Researcher: The target is a bacterial BFN domain-containing protein.

Target sequence: MEQELMEVKVMGIVVDAKASNPVVVLVDLHGQKALPIWIGVFEAEAISRGLEDVVTLRPMTHDLLKQILDTLHTSLTRVVINDIKENTFFAKLHFNVEGKELIVDSRPSDAIALAVRVKAPIFITQSVVEATKHLGLLASRFLNEQDELKAIIEDMNPEDFGDFKM

Starting minibinder: DDDDDDVIFSFGNFRVYRLPGGTYVLQIQFGDDSDDFDDNLRSAFKDLAELYLALAADDDDDDNDDDAELIFEILRMIYAVLNSQ

Modelled complex:
Amino acid sequence: MEQELMEVKVMGIVVDAKASNPVVVLVDLHGQKALPIWIGVFEAEAISRGLEDVVTLRPMTHDLLKQILDTLHTSLTRVVINDIKENTFFAKLHFNVEGKELIVDSRPSDAIALAVRVKAPIFITQSVVEATKHLGLLASRFLNEQDELKAIIEDMNPEDFGDFKM
Amino acid sequence: DDDDDDVIFSFGNFRVYRLPGGTYVLQIQFGDDSDDFDDNLRSAFKDLAELYLALAADDDDDDNDDDAELIFEILRMIYAVLNSQ
């Protein structure tokens, strides 16, 4: 049987027009844990367009992928972010082809872009949750209270932002 | 399509809009010379937090409450990014 999985959704995307490296933020369905994943500019746009259901004159890459799957009578049943090696995340695409499961390796950015188009659930393995927590890559606590903002702002200096817990 | 659901909120050097299904996009564009993503994000957090606190202190009608709630959710997302190592 597969490992324990944490279901996530795309909480949002942070894009800095001057900086080159957008971040997609995945959050568990209970809002308790968040995993930011650094992705490419084109991949962030692909995810954003898929979430917006944007229709373009010509199919973009991930739209074409969806069309190919539909033509081949193949459904994407889930995406699993299943490994991290040397700060690089890995994902698996799980397909159903006439009742048989096929698994394809993918970058998380492409897997997410496809998942949002077909509305497939996205999961993170417990091993990745634990690895990212150990590496400090997993945000395990959100900003909970409005009073915390006041304290944070009163101490804020861009150079002194490290007084920020975490 | 759902143009009425695409709320664009602009403040200073950033735009926030909400996609169908509740996903948020924060675009940051500074007129300053900073190319450091973390510095830009910290600056955006500070500016949005001050706006949120100003809106939350005004206990008026639901227009401010809806805006404050949106900004707080964006602050939560930024905070998660800033606090991941």

Modeller: All the structures and binding outcomes here are predicted by computation rather than measured.

Researcher: The first trial makes the replacement S84L in the binder's second helix. What happens?

Modeller: It is predicted to be harmless, with no gain. Serine rests against the target's P36 and L137, whereas the larger leucine finds no lasting partner. The starting design stays.

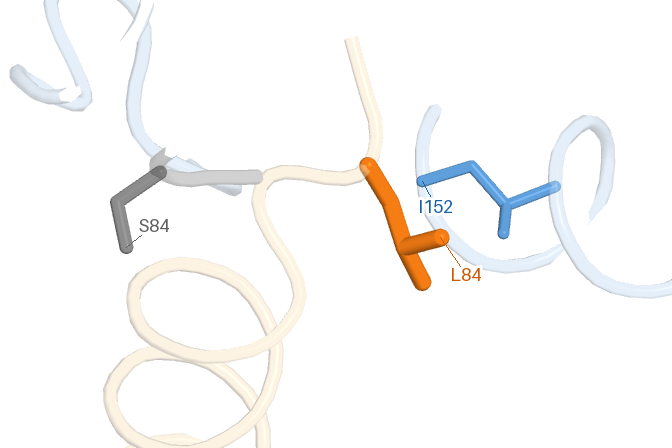
S84L near the target's I152, with the old side chain gray, the new one orange and target residues blue. Dashes in these pictures mark polar contacts in a single prediction; the discussion ignores those that don't recur across predictions.

Researcher: What about E50W, in the first helix?

Modeller: Predicted binding is about the same. Glutamate only grazes the target's I153. Tryptophan reaches the target's F161, but the binder's R42 lets go of that ring, so the changes may cancel.

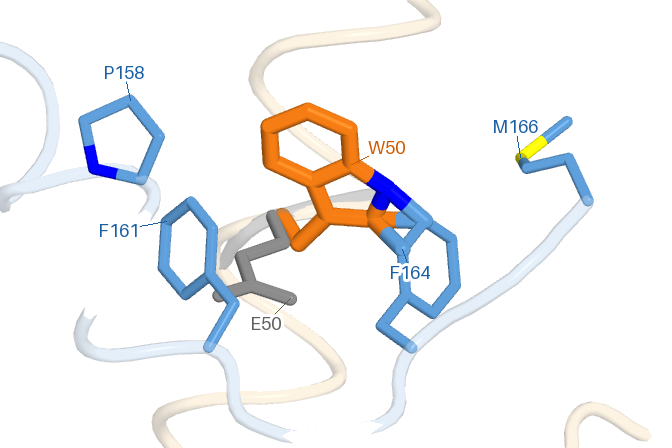
E50W with the target's P158, F161, F164 and M166.

Researcher: And K46F with M77R, one in each helix?

Modeller: The pair is predicted to bind far worse, with no reliable placement on the target. In the starting design, K46 meets the target's M156, and M77 lies against its M11, G12 and V25. A charge probably suits that nonpolar patch badly, though either replacement could be responsible.

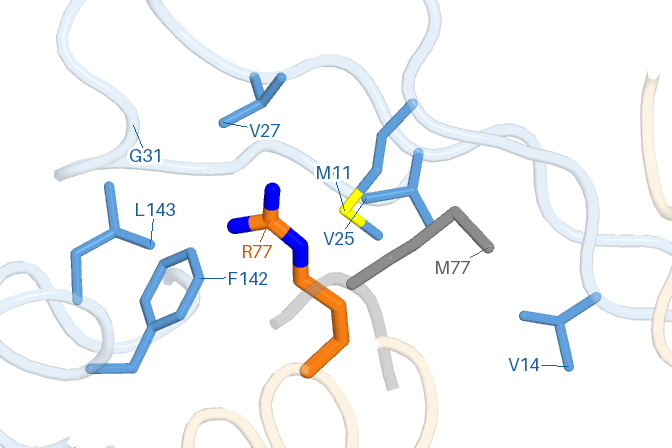
M77R with target residues including M11, V25 and F142.

Researcher: Next is I28Y in the third strand, with Q85V at the chain's end.

Modeller: These are expected to neither help nor hurt. Tyrosine keeps isoleucine's backbone hydrogen bonds to the target's V15 and A17, and its contact with D16. Valine gives up the target's M166 and only brushes W38.

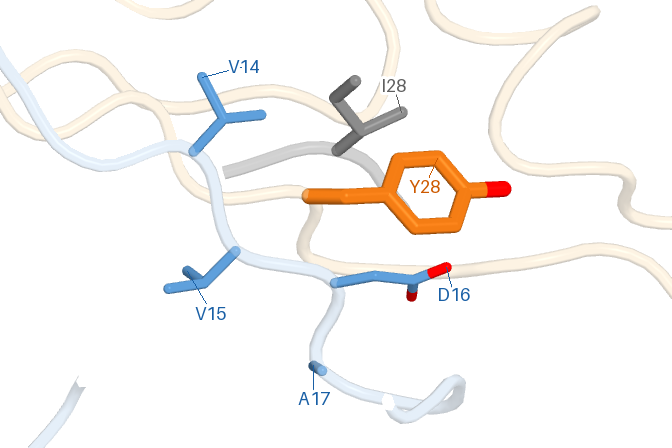
I28Y beside the target's V14, V15, D16 and A17.

Researcher: How does L26D with M77I fare?

Modeller: It is a far poorer predicted binder, and its position becomes uncertain. The binder's L26 normally pairs through its backbone with the target's I13 and V15. Aspartate tends to disfavor strands, while branched isoleucine may not fit where flexible methionine does. The trial can't separate these effects.

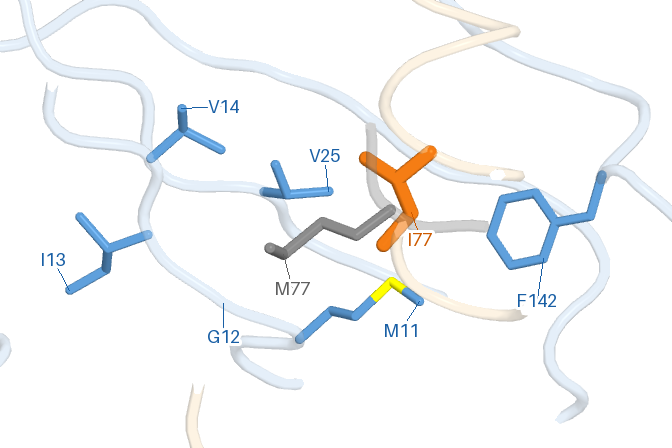
M77I laid onto the earlier pose, near the target's M11, G12 and V25.

Researcher: What do the charge changes Q27E and E50K do?

Modeller: They leave predicted binding about level. Position 27, in the third strand, skims the target's V15 either way. Lysine at 50 reaches the target's F161, while the binder's Y52 loses some contacts.

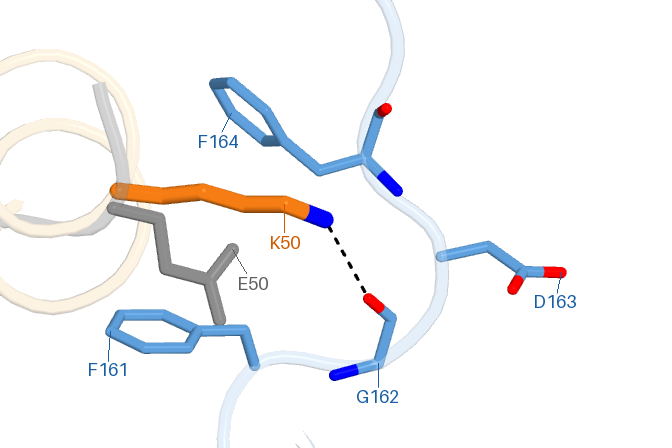
E50K with the target's F161, G162, D163 and F164.

Researcher: And E73Y with L75N, both in the second helix?

Modeller: Together they are predicted to destabilize the complex severely, leaving no dependable structure. The original E73 hardly meets the target's M11, but L75 sits against its L149. Losing that hydrophobic pairing is one plausible cause, and crowding by tyrosine is another.

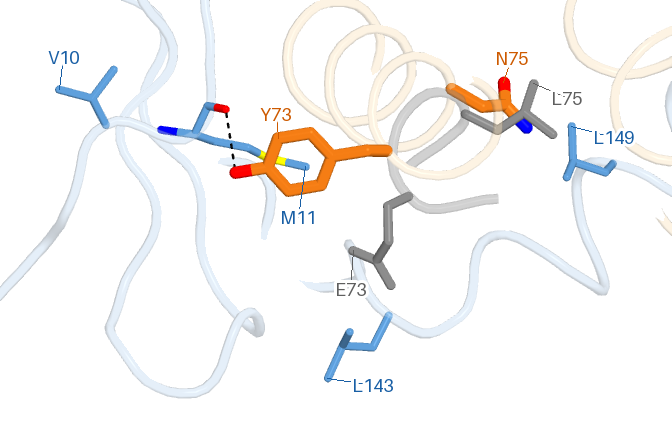
L75N and E73Y with the target's V10, M11, L143 and L149.

Researcher: What about shortening side chains in both helices, with E50D and L82V?

Modeller: That is predicted to be harmless. Aspartate trades a faint contact with the target's I153 for one with F161, and valine loses leucine's light touch on the target's F164. Position 50 appears tolerant of aromatic, positive and negative residues.

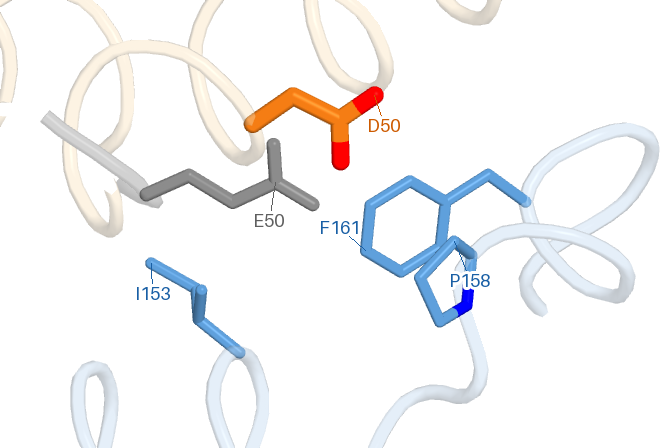
E50D with the target's I153, P158 and F161.

Researcher: Next come Y79K and N83S, in the second helix.

Modeller: Again, predicted binding hardly moves. Tyrosine leans on the target's L143 and I152, which lysine only grazes, so the ring seems dispensable. Position 83 stays marginal, near the target's G136. The starting design remains the best design so far.

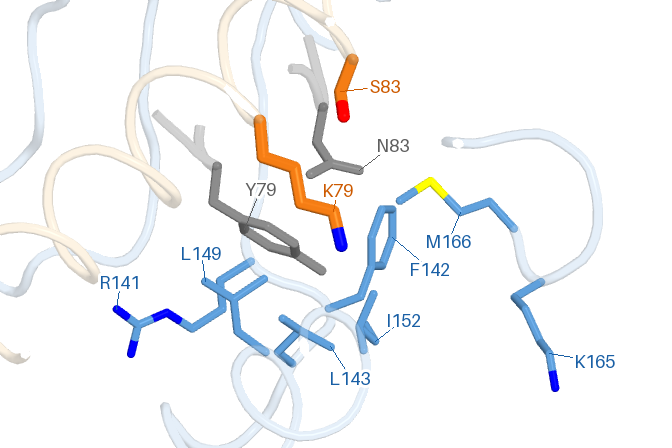
Y79K and N83S with target residues including F142, L143 and I152.

Researcher: How about L75R with M77D?

Modeller: This is expected to hurt greatly, and no trustworthy complex emerges. Both put charges where nonpolar side chains met the target, at its L149 and its M11, G12 and V25 patch. The cost of shedding water from those charges could explain it.

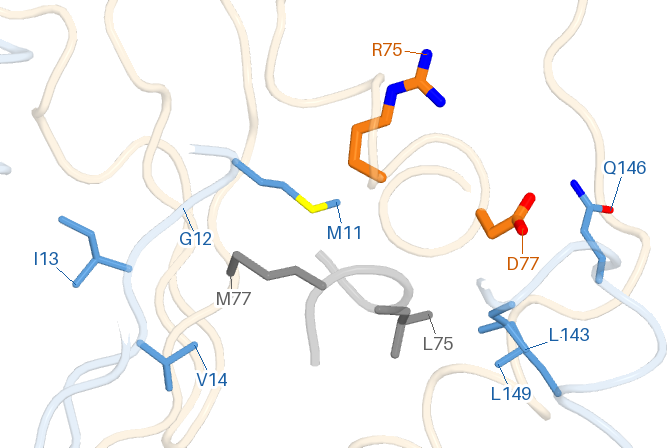
M77D and L75R laid onto the earlier pose, with target residues including M11, G12 and L149.

Researcher: What does Y24F do, in the third strand?

Modeller: It is predicted to bind better and becomes the best design so far. The backbone hydrogen bonds to the target's M11 and I13 persist, and the binder's L26 gains contact with the target's V14, though some contacts elsewhere lapse. Only a hydroxyl is removed, so I infer that a nonpolar ring suits this stretch of target strand.

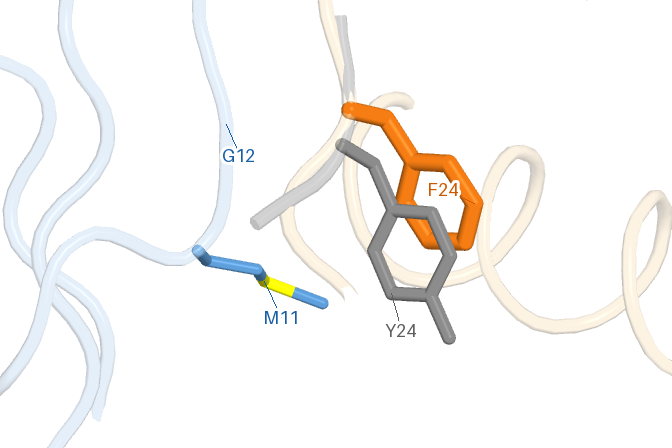
Y24F beside the target's M11 and G12.

Researcher: Building on that, what about T23F in the same strand and Y52F in the first helix?

Modeller: The result is a poorer predicted binder, so both are dropped. Threonine hydrogen-bonds to the backbone of the target's V10, and tyrosine to its Q146. The phenylalanines touch those same residues but have no hydroxyl to bond with. Either loss may matter, as may the added bulk at 23.

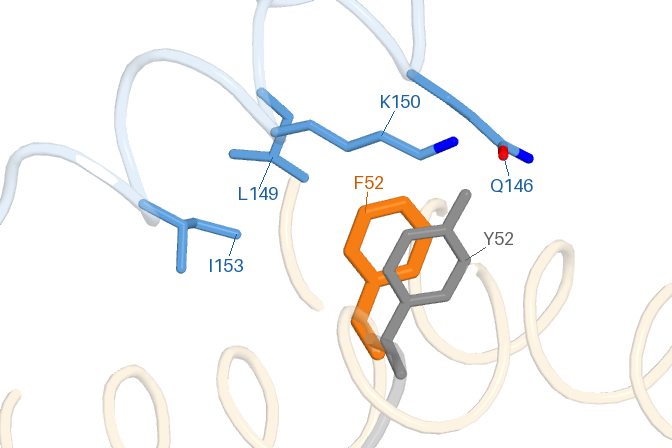
Y52F with the target's Q146, L149, K150 and I153.

Researcher: And F37A, in the first helix, with M77V?

Modeller: These are predicted to be very harmful, leaving the binding arrangement unresolved. The binder's F37 covers the target's V14, D16, V23 and W38, an area alanine cannot span. Valine likewise lacks methionine's reach. Every variant replacing M77 fares badly, but each also carries another replacement.

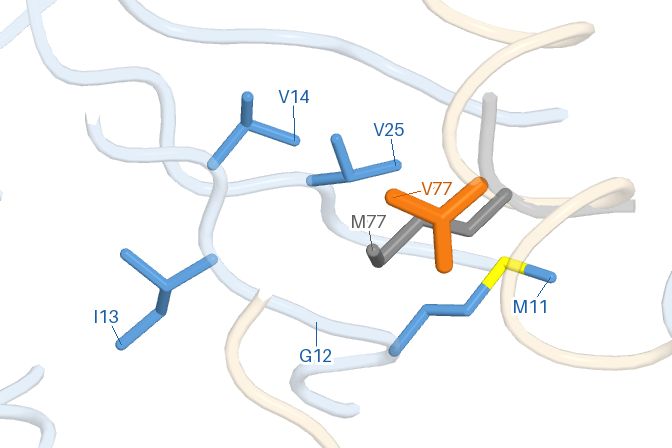
M77V with the target's M11, G12, I13, V14 and V25.

Researcher: What happens with L26Q and the first-helix replacement A49L?

Modeller: The variant is predicted to bind much worse, with no convincing fit. Glutamine, like aspartate earlier, puts a polar group where leucine now meets the target's V14. Alanine at 49 already touches the target's I153, so leucine may be too large there.

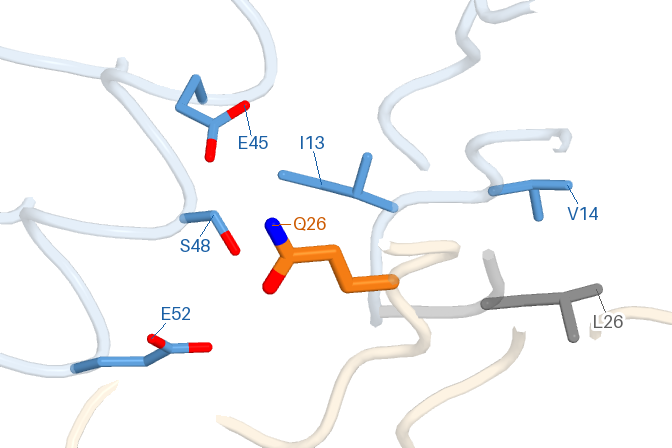
L26Q with target residues including I13, V14 and S48.

Researcher: How about I28L, with I78V in the second helix?

Modeller: They are predicted to stabilize the complex, and both join the best design so far. Leucine keeps the backbone bond to the target's V15, loses the one to A17 and adds contact with V14. The binder's D32 also gains a salt bridge to the target's K18. Position 78 has no stable target contact before or after, but an indirect contribution is possible.

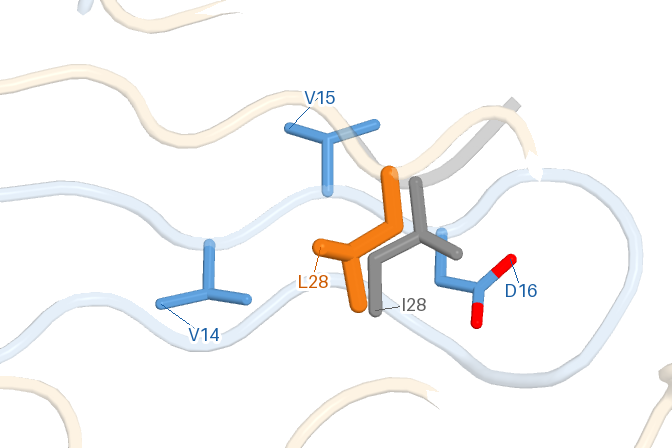
I28L beside the target's V14, V15 and D16.

Researcher: Next are R76M and S84A, in the second helix.

Modeller: Predicted binding is essentially unchanged, so neither is kept. Arginine's hydrogen bonds to the target backbone at G31 and L143 give way to methionine's contacts with L138 and A139, which perhaps compensate. Alanine keeps the target's P36 and exchanges L137 for W38.

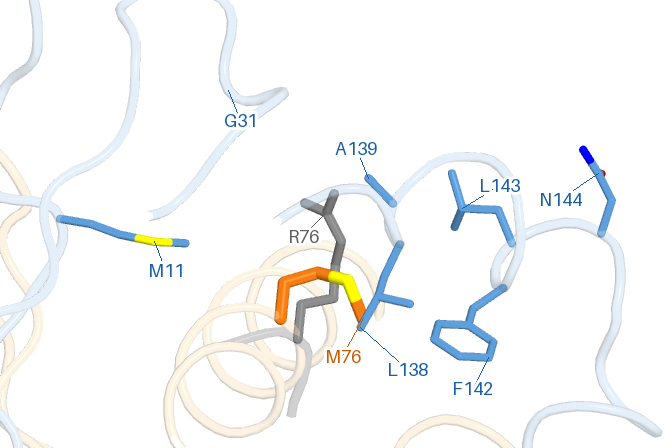
R76M with target residues including G31, L138, A139 and L143.

Researcher: And T23S with Y79A?

Modeller: This is a better predicted binder, and both are kept. Serine preserves the hydrogen bond to the target's V10 backbone while releasing L51. Alanine leaves the target's L143, I152 and M166 and meets F142, and the binder's F45 and L53 gain the target's I153 and E154, respectively. Smaller side chains may let the helices settle differently, but neither replacement is tested alone.

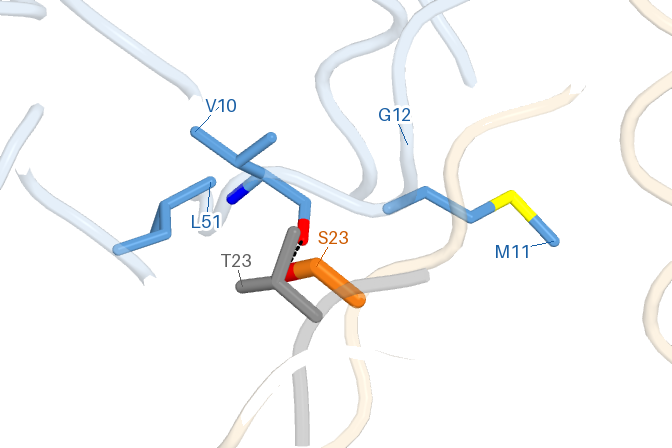
T23S with the target's V10, M11, G12 and L51.

Researcher: Which design comes out best overall?

Modeller: The one carrying T23S, Y24F, I28L, I78V and Y79A. It is predicted to bind far better than the start, with a confidently modelled interface.

Final sequence: DDDDDDVIFSFGNFRVYRLPGGSFVLQLQFGDDSDDFDDNLRSAFKDLAELYLALAADDDDDDNDDDAELIFEILRMVAAVLNSQ

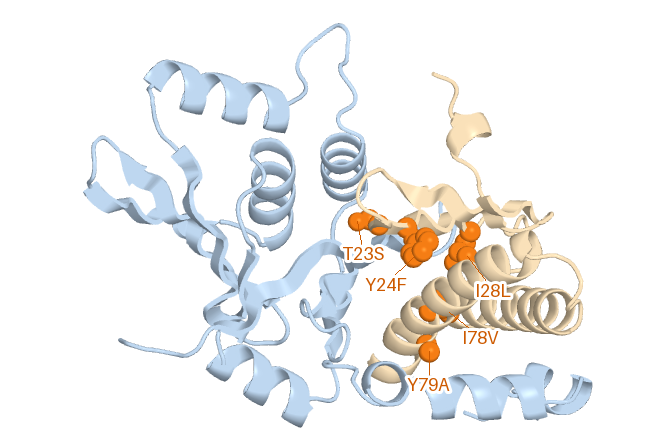
The final complex, with the target pale blue, the binder pale orange and the changed side chains as orange spheres.

Researcher: So what does this target want from a binder?

Modeller: The predictions favor a strand paired with the target's M11, I13 and V15. That strand does best with a small hydroxyl side chain at 23, phenylalanine at 24 and leucines at 26 and 28. Only the gain at 24 is isolated.

In the binder's helices, they favor keeping F37 over the target's V14 and W38, M77 against its M11, G12 and V25, and a small residue at 49 facing its I153. The binder's F45 and F72 supply aromatic contacts with the target's L149. Alanine suffices at 79, and 50 and 84 tolerate variety.

They argue against polar or charged residues at 26 and 75, replacing M77, shrinking F37, and putting phenylalanine at both 23 and 52. All those warnings come from paired replacements, so the individual blame stays uncertain.